The starting design is an antibody Fv, a paired heavy and light variable domain, modelled against a tautomerase.

Target sequence: MPYVNIKITKEGATAEQKAELISGVTQLLRDVLNKNPATTVVVIDEVETDNWGIGGETVTVLRQQAALKQQDQ

Starting design: VH: EVQLQQSGAELVRPGASVKLSCKASGYTFKRNRMHWVKQTPVHGLEWIGAIYPLLGRTVYNQKFKGKATLTADISSTTAYMELRSLTSEDSAVYFCISEIIGTGIDYWGQGTTLTVSS VL: DIVMTQSPSSLAVSAGEKVTLSCKSSQSLTDDDDEFIQVAWYQQKPGLSPTLLIYWASTRYSGVPDRFTGSGSGTDFTLTITSVQAEDLAVYYCKQDKSKWTFGGGTKLEIK

The predicted pose of the binder on its target:
Amino acid sequence: MPYVNIKITKEGATAEQKAELISGVTQLLRDVLNKNPATTVVVIDEVETDNWGIGGETVTVLRQQAALKQQDQ
Amino acid sequence: EVQLQQSGAELVRPGASVKLSCKASGYTFKRNRMHWVKQTPVHGLEWIGAIYPLLGRTVYNQKFKGKATLTADISSTTAYMELRSLTSEDSAVYFCISEIIGTGIDYWGQGTTLTVSS
Amino acid sequence: DIVMTQSPSSLAVSAGEKVTLSCKSSQSLTDDDDEFIQVAWYQQKPGLSPTLLIYWASTRYSGVPDRFTGSGSGTDFTLTITSVQAEDLAVYYCKQDKSKWTFGGGTKLEIK
């Protein structure tokens, strides 16, 4: 039974967009690996930007820093 | 309810092309595969291929590569199959089938009869 | 390519009799989970489109009478019709969808 976890930052993805991700990943596993769609599990975790770090900094701070850089131009 | 309405019977000459249509309703067209199947007395049911409309991704039976081209129009919830370089071997009933992902359930259109005659 | 072989190619029985139709695959269709086996059975009455009878090898589709029973695993699958009725006159097809779809050659059932 395949298990797929999709972790993304919380950016306002809609229920329809999530349904498209789940369907698309399920179809891909079927096409490439012949995995049974009936037993393919897909979980989408939306993670707040305060909980997502890159290079020791939160995405919240990195985006704030990028916005300030644009104002200095 | 799921409904698949296929285009009407076709009588065509050898060497021509034909484009068959399948109008779908009653389910989420873009997230579920549409299959096409050929039926003849000699060969029974033969799977031609399928299309996943959201991404336009197709898979084909090797026997029908170069013969069949599958497309889909999400806005009209209509699937198409074009058959090229027609011969008498292409005379058949053609079905579209919507597969509901993960359920094991599918639904068949009423079929389109194609006759290729000189 | 998974070949599905049906037998018999045809048979005739009296109403009320039990029939068993065979479908054999060229390779195992059973994965780690034998509850969702990717085998289906279809009924095609004269002049009509095929309709789904059985999916996942043994699950009856909605509205299919209890006299239709699917079973099997691995490479051997059966459709059993207990107490055949006149309206069961049809060709029956098996199909696998573990990979690209392939169908059995069909079994024609006639009622005497």

Binder residues carry the prefix H: or L: for the heavy or light chain, and target residues have none. Numbering runs sequentially along each chain and follows no antibody scheme. All structures and binding outcomes here are computed, and none has been measured.

The Fv sits against a target helix and the loop after it. H:K30 and H:R31 form salt bridges at the helix's acidic end, around E16 and E20. Midway along, H:Y52 meets S23, G24 and Q27, while H:I101 rests on T26, Q27 and P37. Farther on, H:R33 and H:R57 pair with D31, and H:E99 and L:D97 pair with R30. L:F36, L:Q38 and L:W56 cover the loop from N36 to T39.

Each mutant is built from and compared with the reference, the best design so far, which is initially the starting design.

## Mutant 1: charged positions

What happens when H:R57→F, H:E99→K and L:K98→R are combined? Computed binding goes down. H:F57 only grazes D31, where the arginine made a salt bridge, and H:K99 gives up the pairing with R30. L:R98 stays peripheral. New light-chain backbone hydrogen bonds to R30 apparently cannot offset the lost charge pairs, though no edit is tested alone.

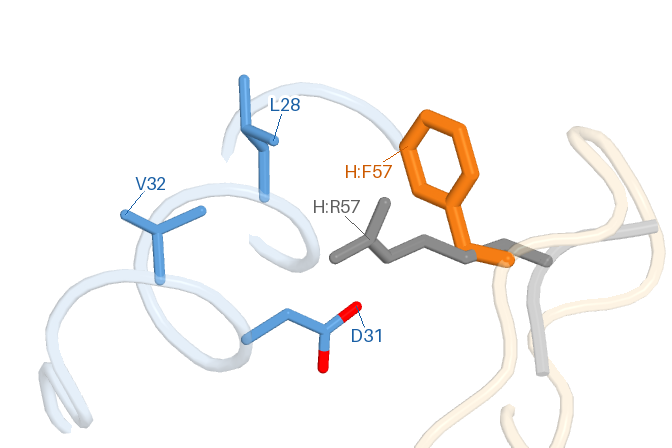
H:R57→F beside L28, D31 and V32, with the old side chain gray, the new one orange and target residues blue. These views use one predicted model apiece and draw its polar contacts as dashes; the text goes by what most predictions agree on, which may be fewer bonds.

## Mutant 2: a leucine and two tyrosines

How do H:R33→L, H:I101→Y and L:W101→Y fare? The predicted loss is large, and the calculation cannot place the binder reliably. In the reference, H:R33 pairs with D31, H:I101 fits against T26, Q27 and P37, and L:W101 merely brushes R30. Lost charge pairing or crowding could be responsible, but there are no dependable new contacts to check.

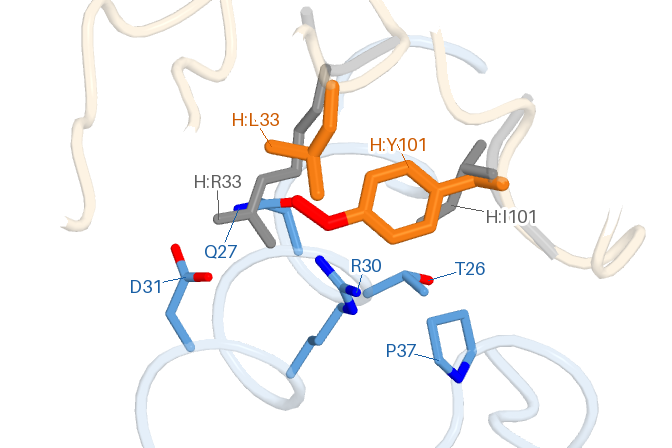
H:I101→Y and H:R33→L with T26, Q27, R30, D31 and P37.

## Mutant 3: serine to asparagine

Does L:S99→N make a difference? Computed binding is essentially unchanged, so the reference stays. Both serine and asparagine make only glancing contact with N34, and in this setting the swap seems to offer the target nothing new.

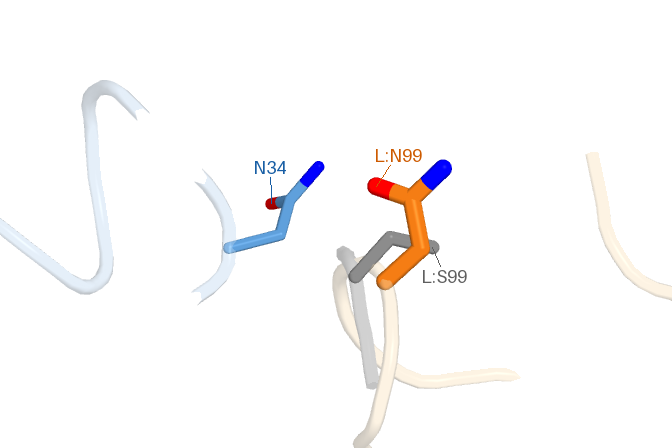
L:S99→N near N34.

## Mutant 4: leucine and methionine

What comes of H:I101→L with L:Q38→M? The mutant is predicted to bind about as well, and neither edit is kept. Leucine retains isoleucine's contacts and adds S23, while methionine lies against N36 as glutamine did. H:R31 loses its backbone hydrogen bond to S23, so small changes may cancel out.

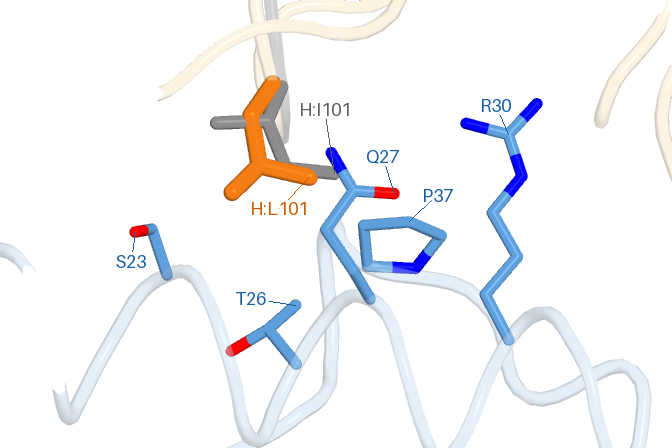
H:I101→L among S23, T26, Q27, R30 and P37.

## Mutant 5: along the helix

How does the calculation judge H:Y52→K with H:I101→W? The pair is strongly disfavored, and no trustworthy bound arrangement emerges. H:Y52 had lain against G24 and Q27, and H:I101 against T26, Q27 and P37. A flexible, charged lysine may replace the ring poorly, and tryptophan may be too bulky, but their effects cannot be separated.

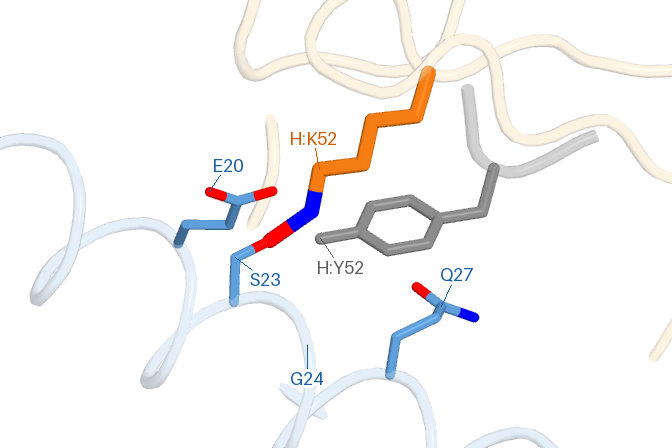
H:Y52→K with E20, S23, G24 and Q27.

## Mutant 6: glycine to lysine

What does H:G102→K do? It is predicted to diminish binding. Glycine sits at the fringe of P37 and A38, whereas lysine finds no lasting partner, and the H:R31 backbone bond to S23 disappears. A long, charged side chain may disturb this binder loop while earning nothing in return.

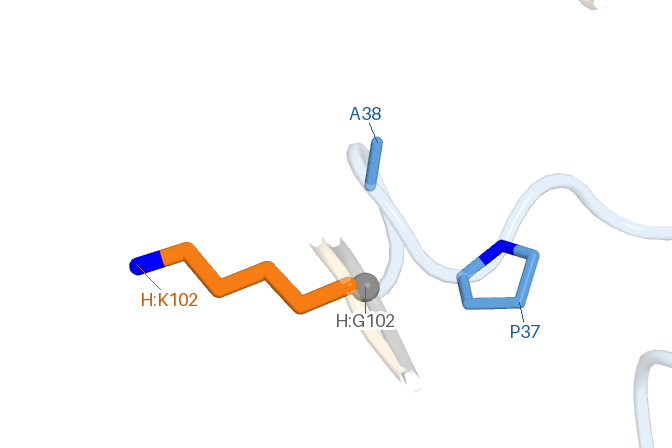
H:G102→K near P37 and A38.

## Mutant 7: leucine to glutamate

Which way does H:L54→E move computed binding? It goes down. Leucine rests against E20, and glutamate in its place brings negative charge close to both E16 and E20. H:K30 also loses its salt bridge to E20. Repulsion from the acidic end of the helix is the likely cause.

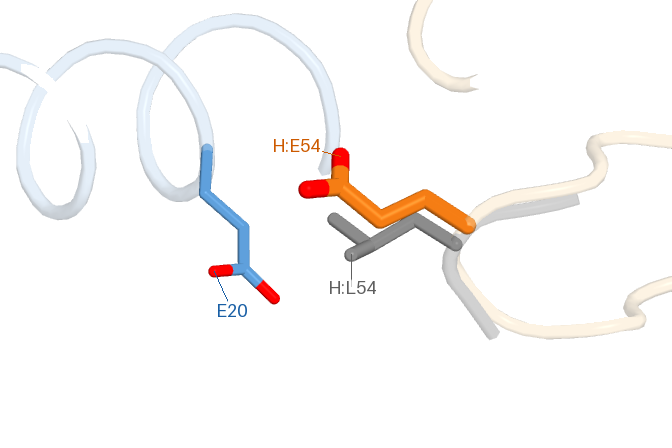
H:L54→E beside E20.

## Mutant 8: moving an acid and a glycine

What follows from H:G102→E with L:D33→G? The result is a predicted loss. H:G102 had skimmed P37 and A38, and L:D33 had skimmed T39, while neither replacement holds a contact. Such faint interactions explain little, so altered loop shape or flexibility may be involved.

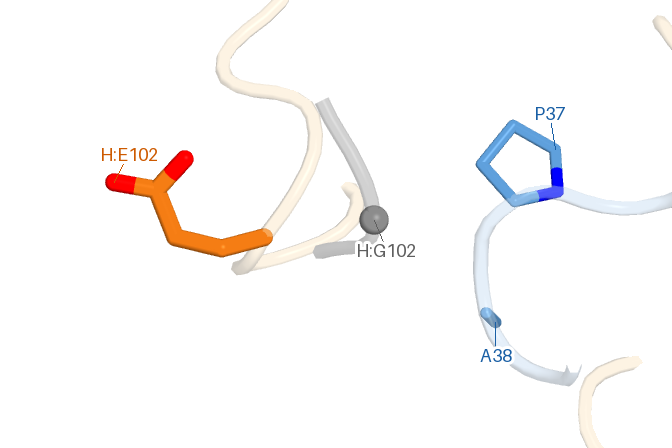
H:G102→E near P37 and A38.

## Mutant 9: CDR-H2 and CDR-L3

How do H:Y52→F, L:K98→G and L:S99→T perform together? They bring a predicted gain, and this mutant becomes the reference. H:F52 gives up tyrosine's hydrogen bonds but lies against S23, G24 and Q27.

The light-chain positions, which had only brushed N34, now engage. L:G98 makes a backbone hydrogen bond to R30, and L:T99 touches D31 and hydrogen-bonds to N34 and the R30 backbone. A closer fit of CDR-L3 is a plausible explanation, although the credit belongs to the set.

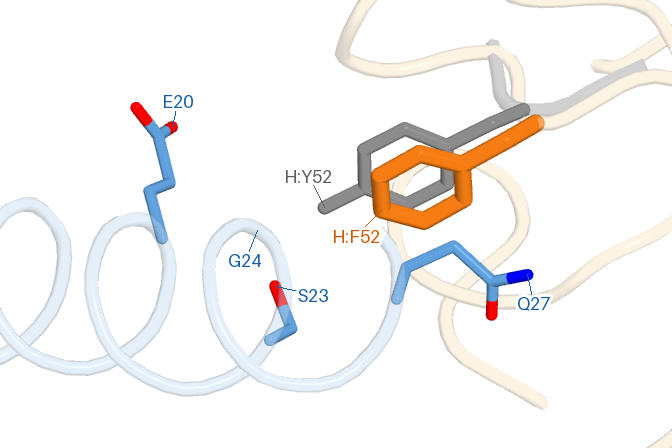
H:Y52→F with E20, S23, G24 and Q27.

## Mutant 10: serine and proline

What is the effect of H:G102→S with L:D97→P? Computed binding holds about level, and the reference stands. H:S102 lacks glycine's faint contact with P37 and A38. L:P97 preserves the backbone hydrogen bond to R30, though L:G98 loses its own. The aspartate side chain therefore looks dispensable in this background.

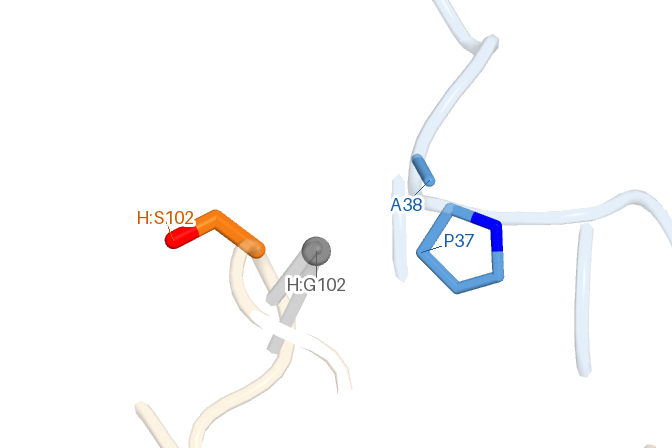
H:G102→S near P37 and A38.

## Mutant 11: leucine and asparagine

What happens with H:I101→L and L:T99→N? The pair is favored by the calculation, and both edits enter the reference. Leucine trades Q27 for S23 while keeping T26 and P37. Asparagine lies against R30 and gives up much of threonine's hydrogen bonding.

These contacts do not readily explain the result. Both residues appeared in mutants with no clear effect earlier, suggesting that their value depends on the surrounding sequence.

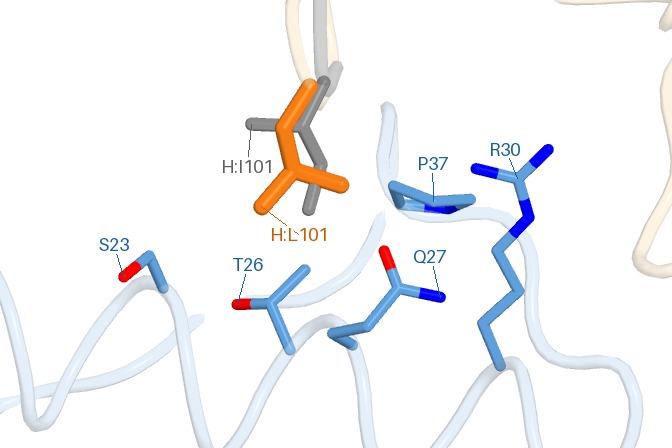
H:I101→L among S23, T26, Q27, R30 and P37.

## Mutant 12: glutamine to glutamate

What does L:Q38→E do to the prediction? It boosts computed binding and is carried forward. Glutamate keeps glutamine's contact with N36 and adds a salt bridge to R30. That arginine leaves its old partner, H:E99, and no longer sits near the positive H:R33. A better placed countercharge and less repulsion probably account for the gain.

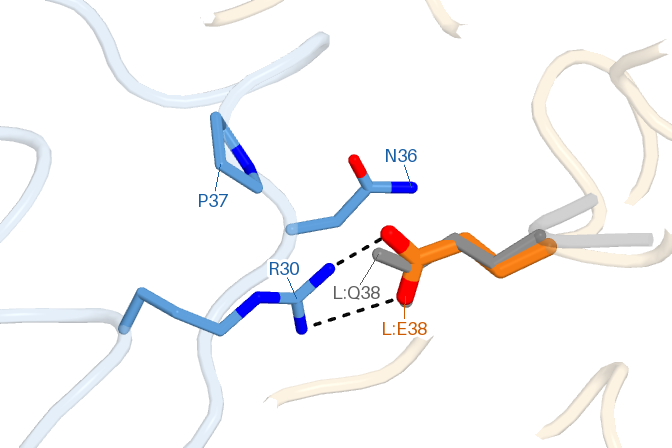
L:Q38→E with R30, N36 and P37.

## Mutant 13: phenylalanine to leucine

How is H:F52→L received? This mutant is predicted to bind far worse. Leucine still reaches Q27 but loses G24, as does nearby H:L55, and H:R33 is again close to R30. Glycine leaves an open patch on the helix, which a flat ring probably covers better than a branched side chain.

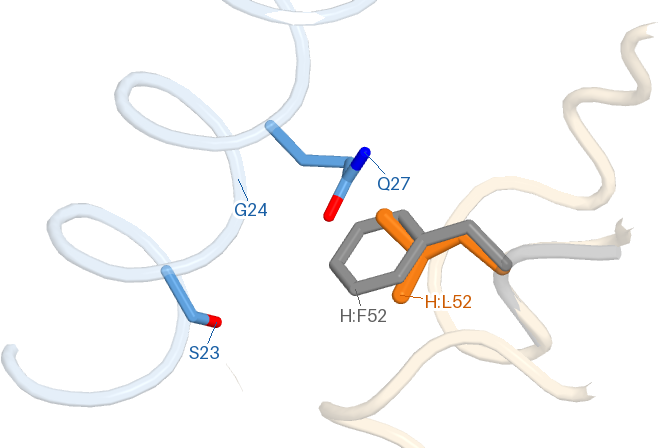
H:F52→L with S23, G24 and Q27.

## Mutant 14: leucine to alanine

What is the outcome of H:L101→A? Computed binding falls. Leucine spans S23, T26 and P37, while alanine keeps no stable contact with the target. A lone methyl group seems too short to fill the space where helix and loop meet.

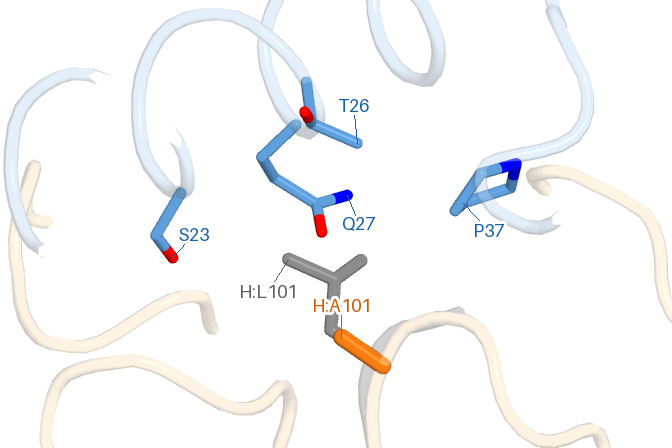
H:L101→A with S23, T26, Q27 and P37.

## Mutant 15: CDR-H1 and CDR-H3

How do H:R33→N and H:G102→F fare? The calculation disfavors them. H:N33 hydrogen-bonds to Q27 but forfeits the salt bridge with D31. Unlike glycine, H:F102 lies against S23, T26, Q27 and P37, yet H:L101 loses S23 and T26. The ring appears to displace its neighbor, so its new contacts may add little. Either edit could drive the loss.

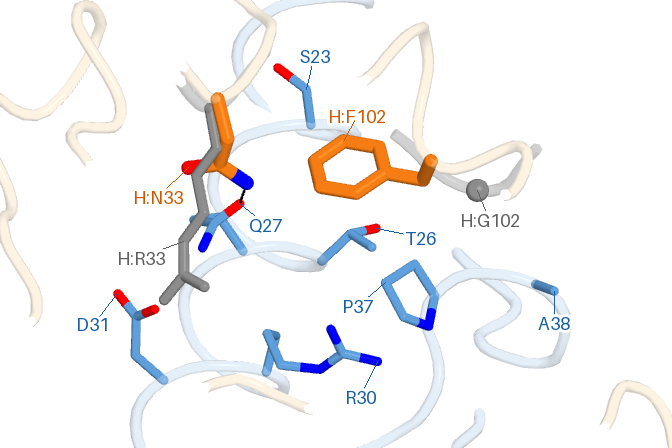
H:G102→F and H:R33→N with S23, T26, Q27, R30, D31, P37 and A38.

## Mutant 16: aromatic exchanges

What comes of H:F52→Y, L:W56→L and L:N99→Y? Computed binding drops sharply, with no dependable model of the complex. In the reference these positions meet G24 and Q27, A38, and R30 and N34, respectively. The starting design accommodated H:Y52, so suspicion leans toward reduced cover of A38 or added bulk at L:Y99, though neither is isolated.

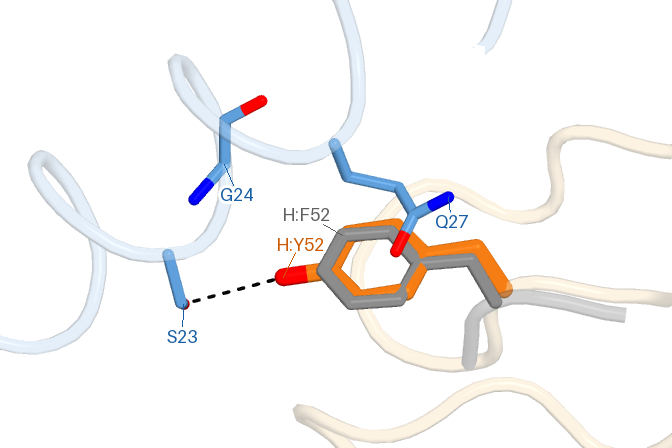
H:F52→Y with S23, G24 and Q27.

## Mutant 17: facing the target loop

What happens with H:G102→H and L:F36→Y? The mutant is predicted to bind worse. L:Y36 keeps phenylalanine's backbone hydrogen bond to N36 and its contacts with A38 and T39. H:H102 only grazes A38, where glycine also skimmed P37. The contacts hardly explain the loss, although it fits the other mutants with a large residue replacing H:G102.

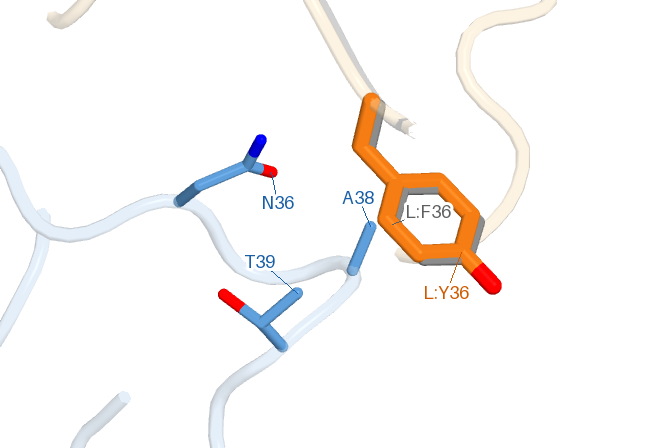
L:F36→Y with N36, A38 and T39.

## What this target wants

The best design is mutant 12, which is predicted to bind far better than the start and has a confidently modelled interface. Relative to the start, it carries H:Y52→F, H:I101→L, L:Q38→E, L:K98→G and L:S99→N.

Final design: VH: EVQLQQSGAELVRPGASVKLSCKASGYTFKRNRMHWVKQTPVHGLEWIGAIFPLLGRTVYNQKFKGKATLTADISSTTAYMELRSLTSEDSAVYFCISEILGTGIDYWGQGTTLTVSS VL: DIVMTQSPSSLAVSAGEKVTLSCKSSQSLTDDDDEFIEVAWYQQKPGLSPTLLIYWASTRYSGVPDRFTGSGSGTDFTLTITSVQAEDLAVYYCKQDGNKWTFGGGTKLEIK

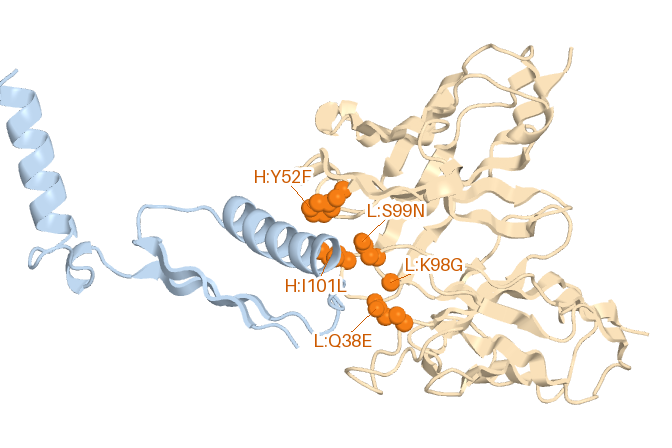
The whole final complex, with the target pale blue, the binder pale orange and side chains that differ from the start as orange spheres.

The predictions favor charges matched to each part of the helix. H:K30 meets E16 and E20, H:R33 and H:R57 meet D31, and the acidic L:E38 meets R30. Between the charged ends, they favor an aromatic ring at H:52 over G24 and Q27, and a medium-sized aliphatic residue at H:101 against S23, T26 and P37.

On the light chain, the favored design keeps the aromatic L:F36 and L:W56 on the target loop. It uses L:G98 and a modest polar side chain at L:99, with CDR-L3 backbone bonds to R30 and N34, although these choices were favored only in combinations.

The calculation argues against an acid at H:54, leucine in place of the ring at H:52, and alanine at H:101. Large or charged replacements for H:G102 are also consistently disfavored. Large rings at H:101 and removal of the arginines facing D31 deserve caution too, though those were tested only alongside other edits.